Target, the probable septum site-determining protein MinC from sulfur-oxidizing symbionts (possibly one domain of it): MSPLPVDLKILDYRLPTVRIFSPDEDAVIDRLAMMIEQRPALFKGMDVAMNYAEDLPNEFDQQVIEEFLVAHGVNVVARTTGEGNVLAFTASAKSQKSVPDEVISKSLRSGQRIYSKGSVVILGSVSSGAEVLAEGSIHVYGELHGRALAGVQGDRNAAIFTQSMDAELVSVAGVYRTGDQLDEGSKGNACSVMLDGDSLSFQSITQ

Starting design, an 81-residue minibinder: MSEEMREFYREQIRAYEEILRAAEEAYRRGELKVNDDGFVVIVVGGRPFYLRANGLPMSARDPEHAIRVLRRIIEHLKRRL

Here is the predicted structure of the unmutated complex.
Amino acid sequence: MSPLPVDLKILDYRLPTVRIFSPDEDAVIDRLAMMIEQRPALFKGMDVAMNYAEDLPNEFDQQVIEEFLVAHGVNVVARTTGEGNVLAFTASAKSQKSVPDEVISKSLRSGQRIYSKGSVVILGSVSSGAEVLAEGSIHVYGELHGRALAGVQGDRNAAIFTQSMDAELVSVAGVYRTGDQLDEGSKGNACSVMLDGDSLSFQSITQ
Amino acid sequence: MSEEMREFYREQIRAYEEILRAAEEAYRRGELKVNDDGFVVIVVGGRPFYLRANGLPMSARDPEHAIRVLRRIIEHLKRRL
């Protein structure tokens, strides 16, 4: 007999957990900072749960701890209390995507402009003279010959992705590069464009 | 601490100070709100714009709490330098 093609099971998954035992905010932050500074690459992009001791006082400000982790690139995805094995998804984890992403399943031709209040995925190319603006990120599954402006409302963590970089202009949060300022190593290659400090960073995607 | 890590902290401090300045100005104009999902927004012309740090929407109980969290984070980041 063939196995069923799908089932529904309750499984346990392991999630790194930051456990907070002390109400002393300064001591907690100092220890977290030391742990991160010893292995910063480990924590950047890490998804963690928080576990707060049940006896912490009401004035203990969990948001300060969690925002400090966010400042270091750590994602807080769940919040729990006590000795229990119960996880609850945080409001921020459940609500982080409040603006629908937009998928455009065709290429943009010269003279066309689109503006998205979210991120946008283009399943096609962006021709010279076409323009894509998004408040979020821009994903071009094709050649980018035109203009792409991500994070147009100031989202410095927005990014531009393309299978072939040959843009007239790329911009993230108002920091831009024109086509004649692109490195020759980037032209024609799959790459991502992100803001790194006050300048754009171009990375190969073929990694 | 490496110089790379010091520069990271300087960049984060600068970013959070800019966010705090925007939040304080919005607060004085009555435009800093916390929506039903617990996210901090600035309402401009009736339209909500998320207050974001490192690409993530910021959470708080109320606008005053949001400002306190921002101030505390800046203090903690500065202590690492």
């Amino acid at each position: 007999m063939s196995p069923l093609p799908v089932d529904l099971k309750i499984l346990d998954y392991r999630l790194p957990t930051v456990r907070i035992f002390s109400p002393d905010e300064d001591a907690v932050i100092d220890r977290l900072a030391m742990m991160i500074e010893q292995r910063p690459a480990l924590f950047k992009g890490m998804d963690v749960a928080m576990n707060y001791a049940e006896d912490l006082p009401n004035e203990f400000d969990q948001q300060v701890i969690e925002e400090f982790l966010v400042a270091h690139g750590v994602n807080v995805v769940a919040r729990t209390t006590g000795e229990g094995n119960v996880l609850a998804f945080t409001a921020s984890a459940k609500s982080q995507k409040s603006v629908p992403d937009e998928v455009i399943s065709k290429s943009l031709r010269s003279g066309q402009r689109i503006y998205s209040k979210g991120s946008v995925v283009i399943l096609g190319s962006v021709s010279s003279g076409a323009e894509v603006l998004a408040e979020g990120s821009i994903h071009v599954y094709g050649e980018l010959h035109g203009r792409a402006l991500a994070g147009v409302q100031g989202d410095r963590n927005a990014a531009i992705f393309t299978q072939s970089m040959d843009a007239e202009l790329v911009s993230v949060a108002g920091v831009y590069r024109t086509g004649d300022q692109l490195d020759e190593g980037s032209k024609g290659n799959a790459c991502s464009v992100m803001l790194d400090g006050d300048s754009l960073s171009f990375q190969s995607i073929t990694q | 601490m490496s110089e790379e890590m010091r520069e990271f902290y300087r960049e984060q401090i600068r970013a959070y100070e800019e966010i705090l300045r925007a939040a304080e100005e919005a607060y004085r104009r009555g435009e800093l709100k916390v929506n039903d999902d617990g996210f901090v927004v600035i309402v401009v012309g009736g339209r909500p714009f998320y207050l974001r740090a490192n690409g993530l929407p910021m959470s708080a109980r109320d606008p005053e709490h949001a400002i306190r969290v921002l101030r505390r984070i800046i203090e903690h980041l500065k202590r690492r330098l």

The site lies mainly on two helical stretches of the target. One presents the acids E25, D26, D30 and E37 around I29 and A33; the other presents V64, F68, V70 and A71 alongside Q63, E67 and H72. Both binder helices rest on this surface. All structures and binding effects described here are computed, and none is measured in a laboratory. Each mutant is compared with the parent sequence, the best design up to that point.

The first mutant combines F39Y, N54I, H65S and H76Y, and its predicted interaction with the target suffers. In the binder's second helix, S65 loses the hydrogen bond that histidine makes to target D61, while Y76 adds one to target D26. Strand residue Y39 bonds to the backbone of target A91, and loop residue I54 only grazes the target. The binder shifts and its R79 loses a salt bridge to target D30. No single substitution can be blamed.

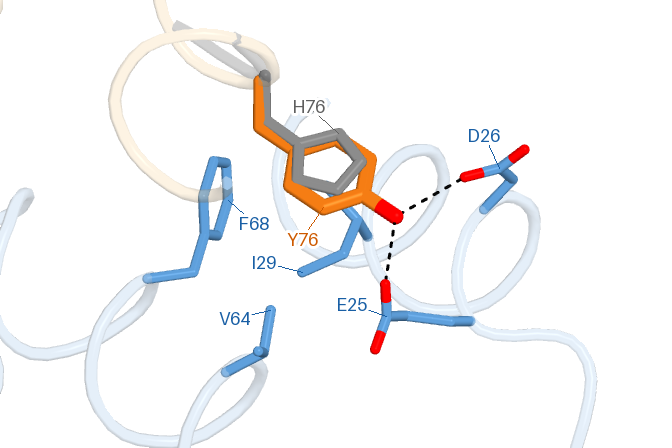
H76Y near target E25, D26, I29, V64 and F68, with the old binder laid onto the new pose (old side chain gray, new one orange, target residues blue). Each close-up shows one of several predicted models, with close polar atoms joined by dashes; the discussion ignores those that don't recur across predictions.

Set against the parent sequence, the Y16F mutant is predicted to bind more weakly. Y16, in the first helix, hydrogen-bonds to target E67. Phenylalanine lacks the hydroxyl and settles against target F68, A71 and H72 instead. The binder moves, and its Y9 loses hold of target E37, suggesting that the hydroxyl helps keep this helix in register.

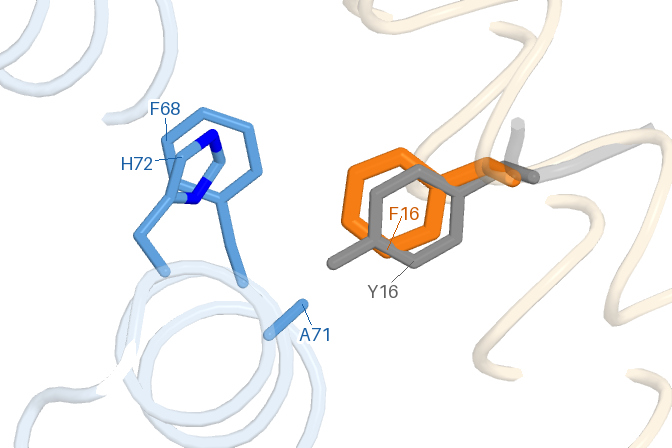
Y16F with target F68, A71 and H72, the old binder overlaid on the new pose.

Together, F39Y, Y50S, L56F and H76R appear to impair modelled binding. R76 forms salt bridges with target D26 and D30, but gives up the histidine's bond to target E25, and binder R79 loses D30. As the pose shifts, strand residue S50 pairs with the target backbone at D101 and V103, Y39 bonds to target A91, and loop residue F56 lies on target V70 and N75. These new contacts do not explain the decline.

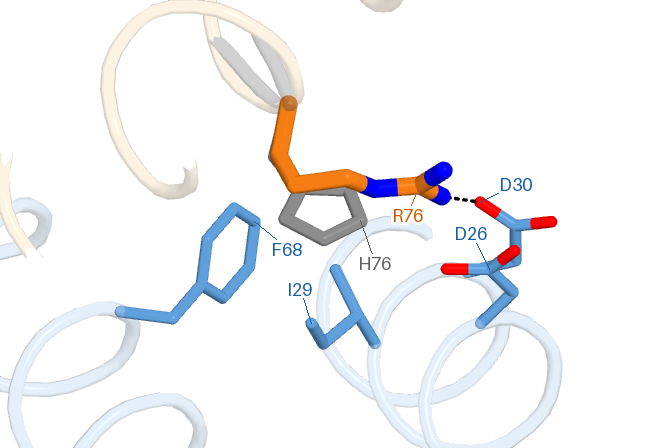
H76R with target D26, I29, D30 and F68, the old binder overlaid on the new pose.

With V69F, predicted binding is severely compromised. V69, in the second helix, nestles among target Q63, V64 and E67. The mutant cannot be placed reliably on the target, probably because an aromatic ring is too large for that space.

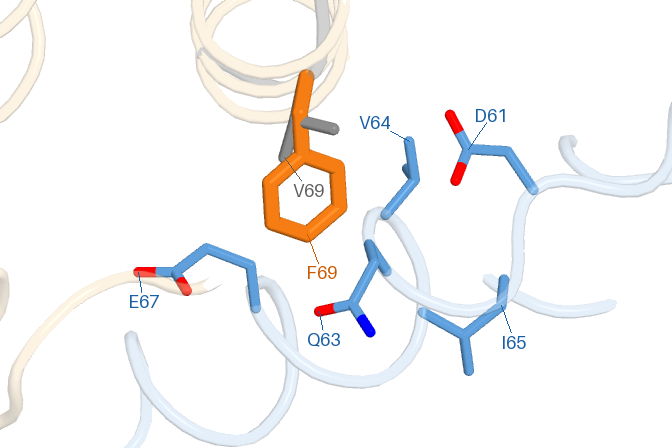
V69F laid onto the earlier pose, with target D61, Q63, V64, I65 and E67.

Following Y9F, N54F, I73Y and L77F, the target is expected to be bound far worse than by the parent sequence. No dependable pose emerges. F9 lacks the hydroxyl with which Y9 bonds to target E37 and H72. Tyrosine may crowd the spot where I73 meets target V64, E67 and F68, and rings also replace the lightly touching N54 and L77. Their separate effects are unknown.

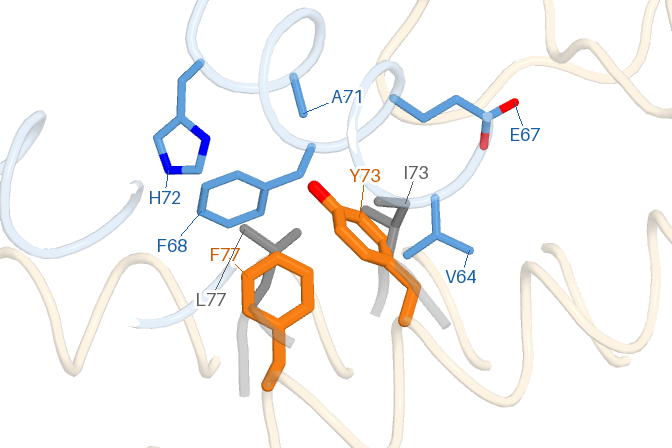
I73Y and L77F with target V64, E67, F68, A71 and H72.

With F8V, Y9A, Q12D and R61L, the predicted interaction suffers greatly. The first helix gives up F8 and Y9, whose rings lie against target H72, along with Y9's hydrogen bonds. Binder Q12 and R61 only brush target A71 and D61, respectively. Losing the rings is a plausible cause, though nothing isolates it and the mutant's pose is uncertain.

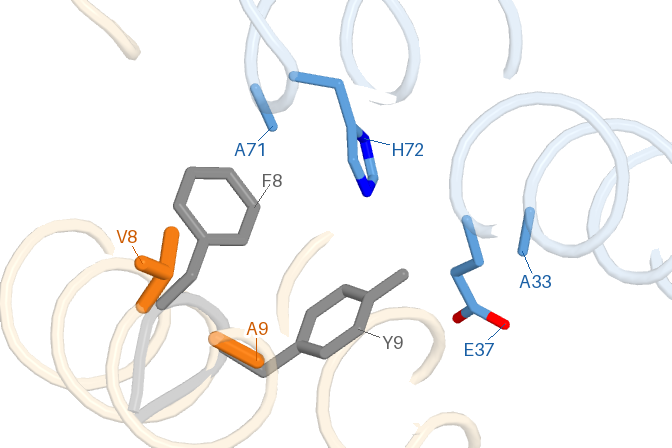
Y9A and F8V laid onto the earlier pose, with target A33, E37, A71 and H72.

The N54L mutant binds more weakly than the parent sequence in the prediction. Loop residue N54 makes only glancing contact with target V70 and A71, and the leucine version has no trustworthy pose. The contacts explain little, but the loop may need a polar amide here.

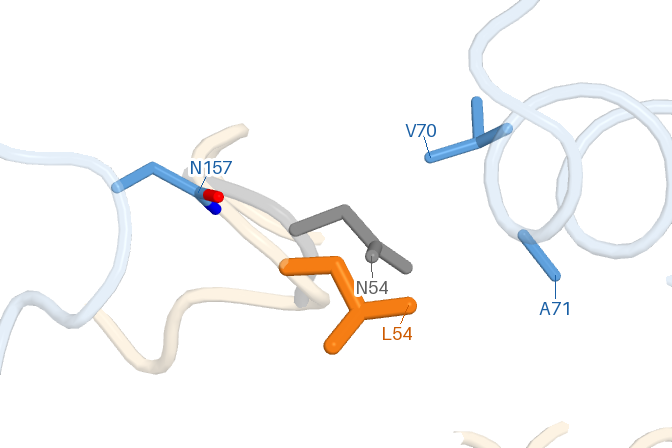
N54L laid onto the earlier pose, with target V70, A71 and N157.

E11D, N54Y, I73V and R80M together appear to weaken computed binding. At the end of the second helix, M80 still touches target A33 but cannot form arginine's salt bridges with target D30 and E37. The shorter V73 no longer reaches target F68. Either loss could matter, whereas D11 stays clear of the target and Y54 merely skims it. The pose shifts, and a new salt bridge from binder D37 to target K94 does not compensate.

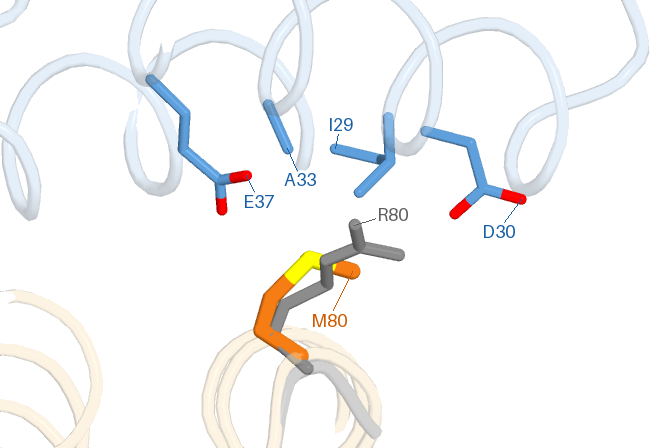
R80M with target I29, D30, A33 and E37, the old binder overlaid on the new pose.

Making H76L is predicted to improve binding. Leucine gives up histidine's contacts with target E25 and D26 and keeps those with I29 and F68, a nonpolar patch that likely suits an aliphatic side chain. Elsewhere, binder N54 now hydrogen-bonds to the backbone of target V70 and A71, and L56 reaches target N75, although R79 loses target D30. This mutant becomes the parent sequence.

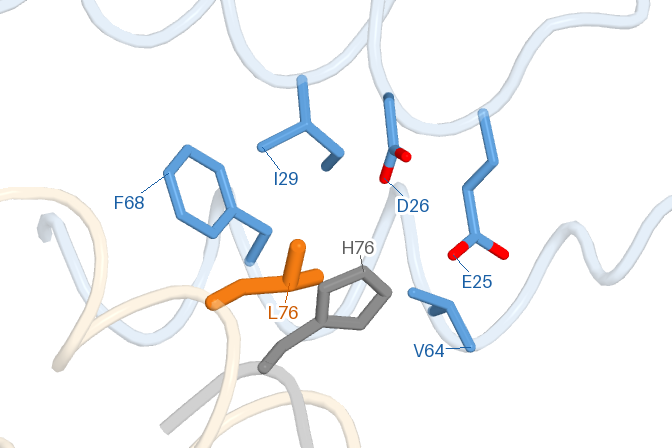
H76L with target E25, D26, I29, V64 and F68.

After F8M, Y50V, A53T and L56Q, the target is expected to be bound better than by the parent sequence. In the loop, T53 hydrogen-bonds to target E67, which alanine hardly reaches. Q56 keeps leucine's contacts with target V70 and N75, and adds bonds to N75 and the V74 backbone. M8 has less contact with target H72 than phenylalanine does, and V50 just brushes target D101. The new hydrogen bonds are a likely source of the gain, but no substitution is tested alone. All four pass into the parent sequence.

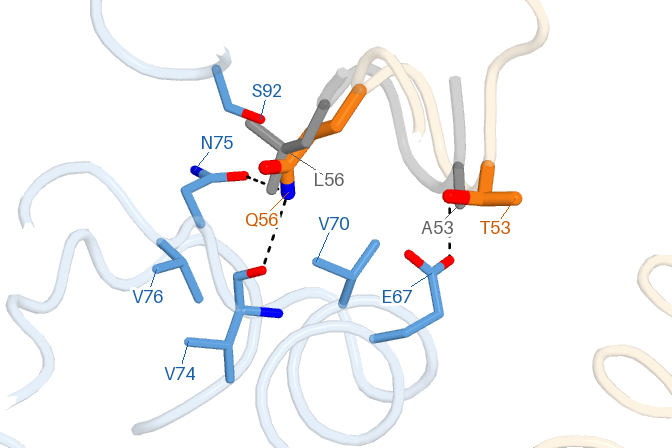
L56Q and A53T with target E67, V70, V74, N75, V76 and S92.

The modelled interaction of the R72F mutant with the target suffers badly. Phenylalanine keeps this second-helix position against target V64 but forfeits the salt bridges to target E25 and D26, which probably leaves those acids poorly compensated. Binder N54 also loses its bond to target A71, while Q56 gains one to the backbone of target V76.

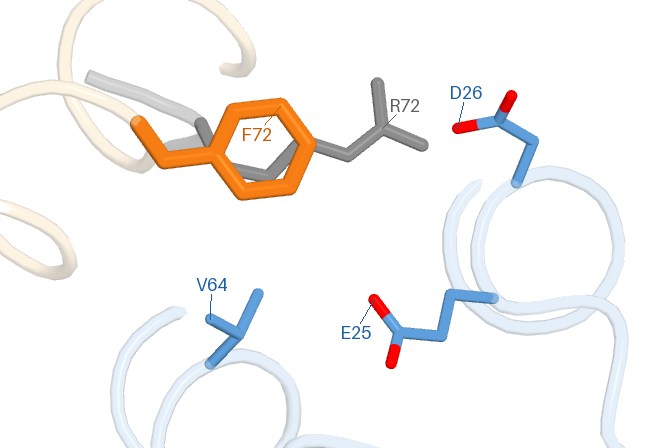
R72F with target E25, D26 and V64.

Compared with the parent sequence, L76Q is a weaker predicted binder. Glutamine still touches target I29 and F68 and even adds a hydrogen bond to target D26. As with histidine, a polar bond to the nearby acids seems worth less than nonpolar cover for this patch.

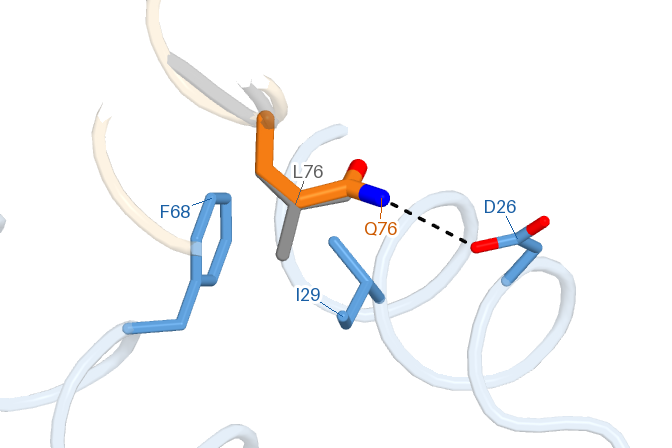
L76Q with target D26, I29 and F68, the old binder overlaid on the new pose.

M1P appears to have little effect on computed binding. Proline rests against target E37, which methionine only grazes, but contact at the chain's tip probably counts for little. The parent sequence keeps M1.

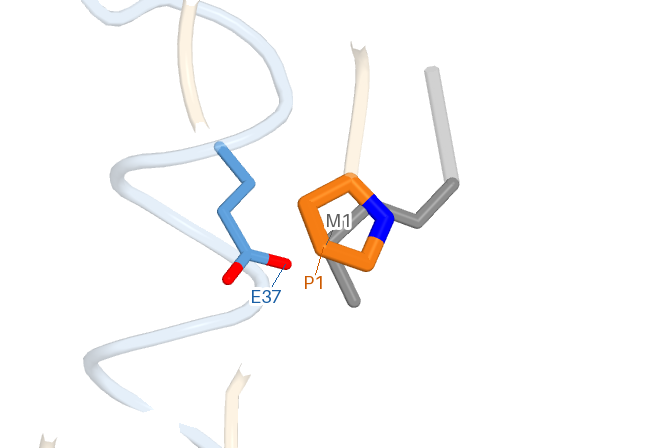
M1P with target E37.

With D37E, predicted binding is essentially untouched. The binder's loop aspartate has no lasting contact with the target, and the longer glutamate only just reaches target A91. This substitution is not carried forward either.

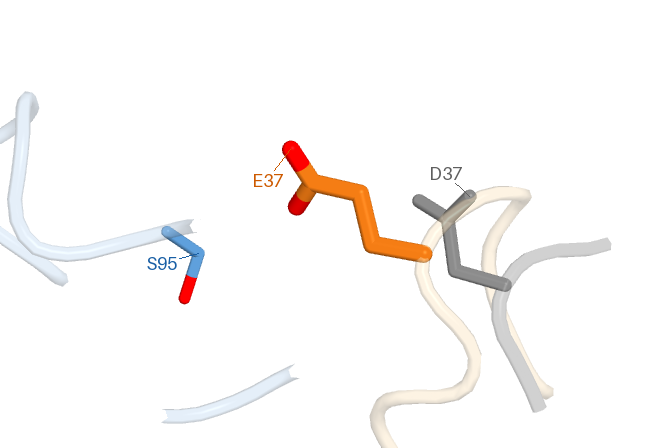
D37E with target S95.

Following V50K, G55N, H65N and R80H, the target is expected to be bound much worse than by the parent sequence. H80 retains a hydrogen bond to target D30, but arginine's salt bridges to D30 and E37 are gone. N65 still bonds to target D61 but loses the histidine's packing, while K50 and N55 add no contact. Binder Y9 also leaves target E37, and M5 leaves target P40. Losing R80 may loosen this end of the interface, though the other substitutions could contribute.

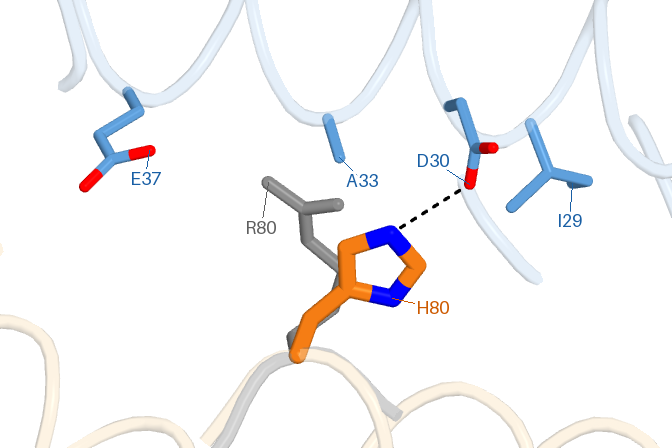
R80H with target I29, D30, A33 and E37.

The best design carries F8M, Y50V, A53T, L56Q and H76L. It has a confidently modelled interface and is predicted to bind far better than the starting design.

Final sequence: MSEEMREMYREQIRAYEEILRAAEEAYRRGELKVNDDGFVVIVVGGRPFVLRTNGQPMSARDPEHAIRVLRRIIELLKRRL

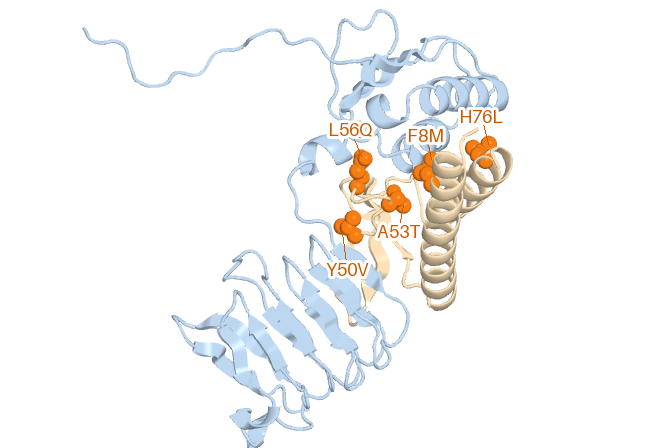
The whole final complex, with the target pale blue, the binder pale orange and the side chains that differ from the start as orange spheres.

The predictions favor a binder whose second helix presents aliphatic side chains bordered by positive charge. V69 and I73 fit against target V64 and E67, and L76 covers target I29 and F68. R72 pairs with target E25 and D26; R79 and R80 also meet the acids, although R80 is only ever changed alongside other residues. In the first helix, Y16 offers a hydroxyl to target E67, and Y9, also untested alone, bonds to target E37 and H72. The loop appears to need polar side chains, with T53 for target E67, N54 for the V70 and A71 backbone, and Q56 for V74 and N75. Binder V44 and F49 add nonpolar contact with the target's strands, but their importance is untested.

The predictions argue against a bulky ring at binder position 69, a polar residue at 76, a hydrophobic one at 54, and removal of the charge at 72 or the hydroxyl at 16. An extra hydrogen bond is not enough in itself: this target seems to favor polar partners at its acids and exposed backbone, and snug nonpolar ones over its hydrophobic patch.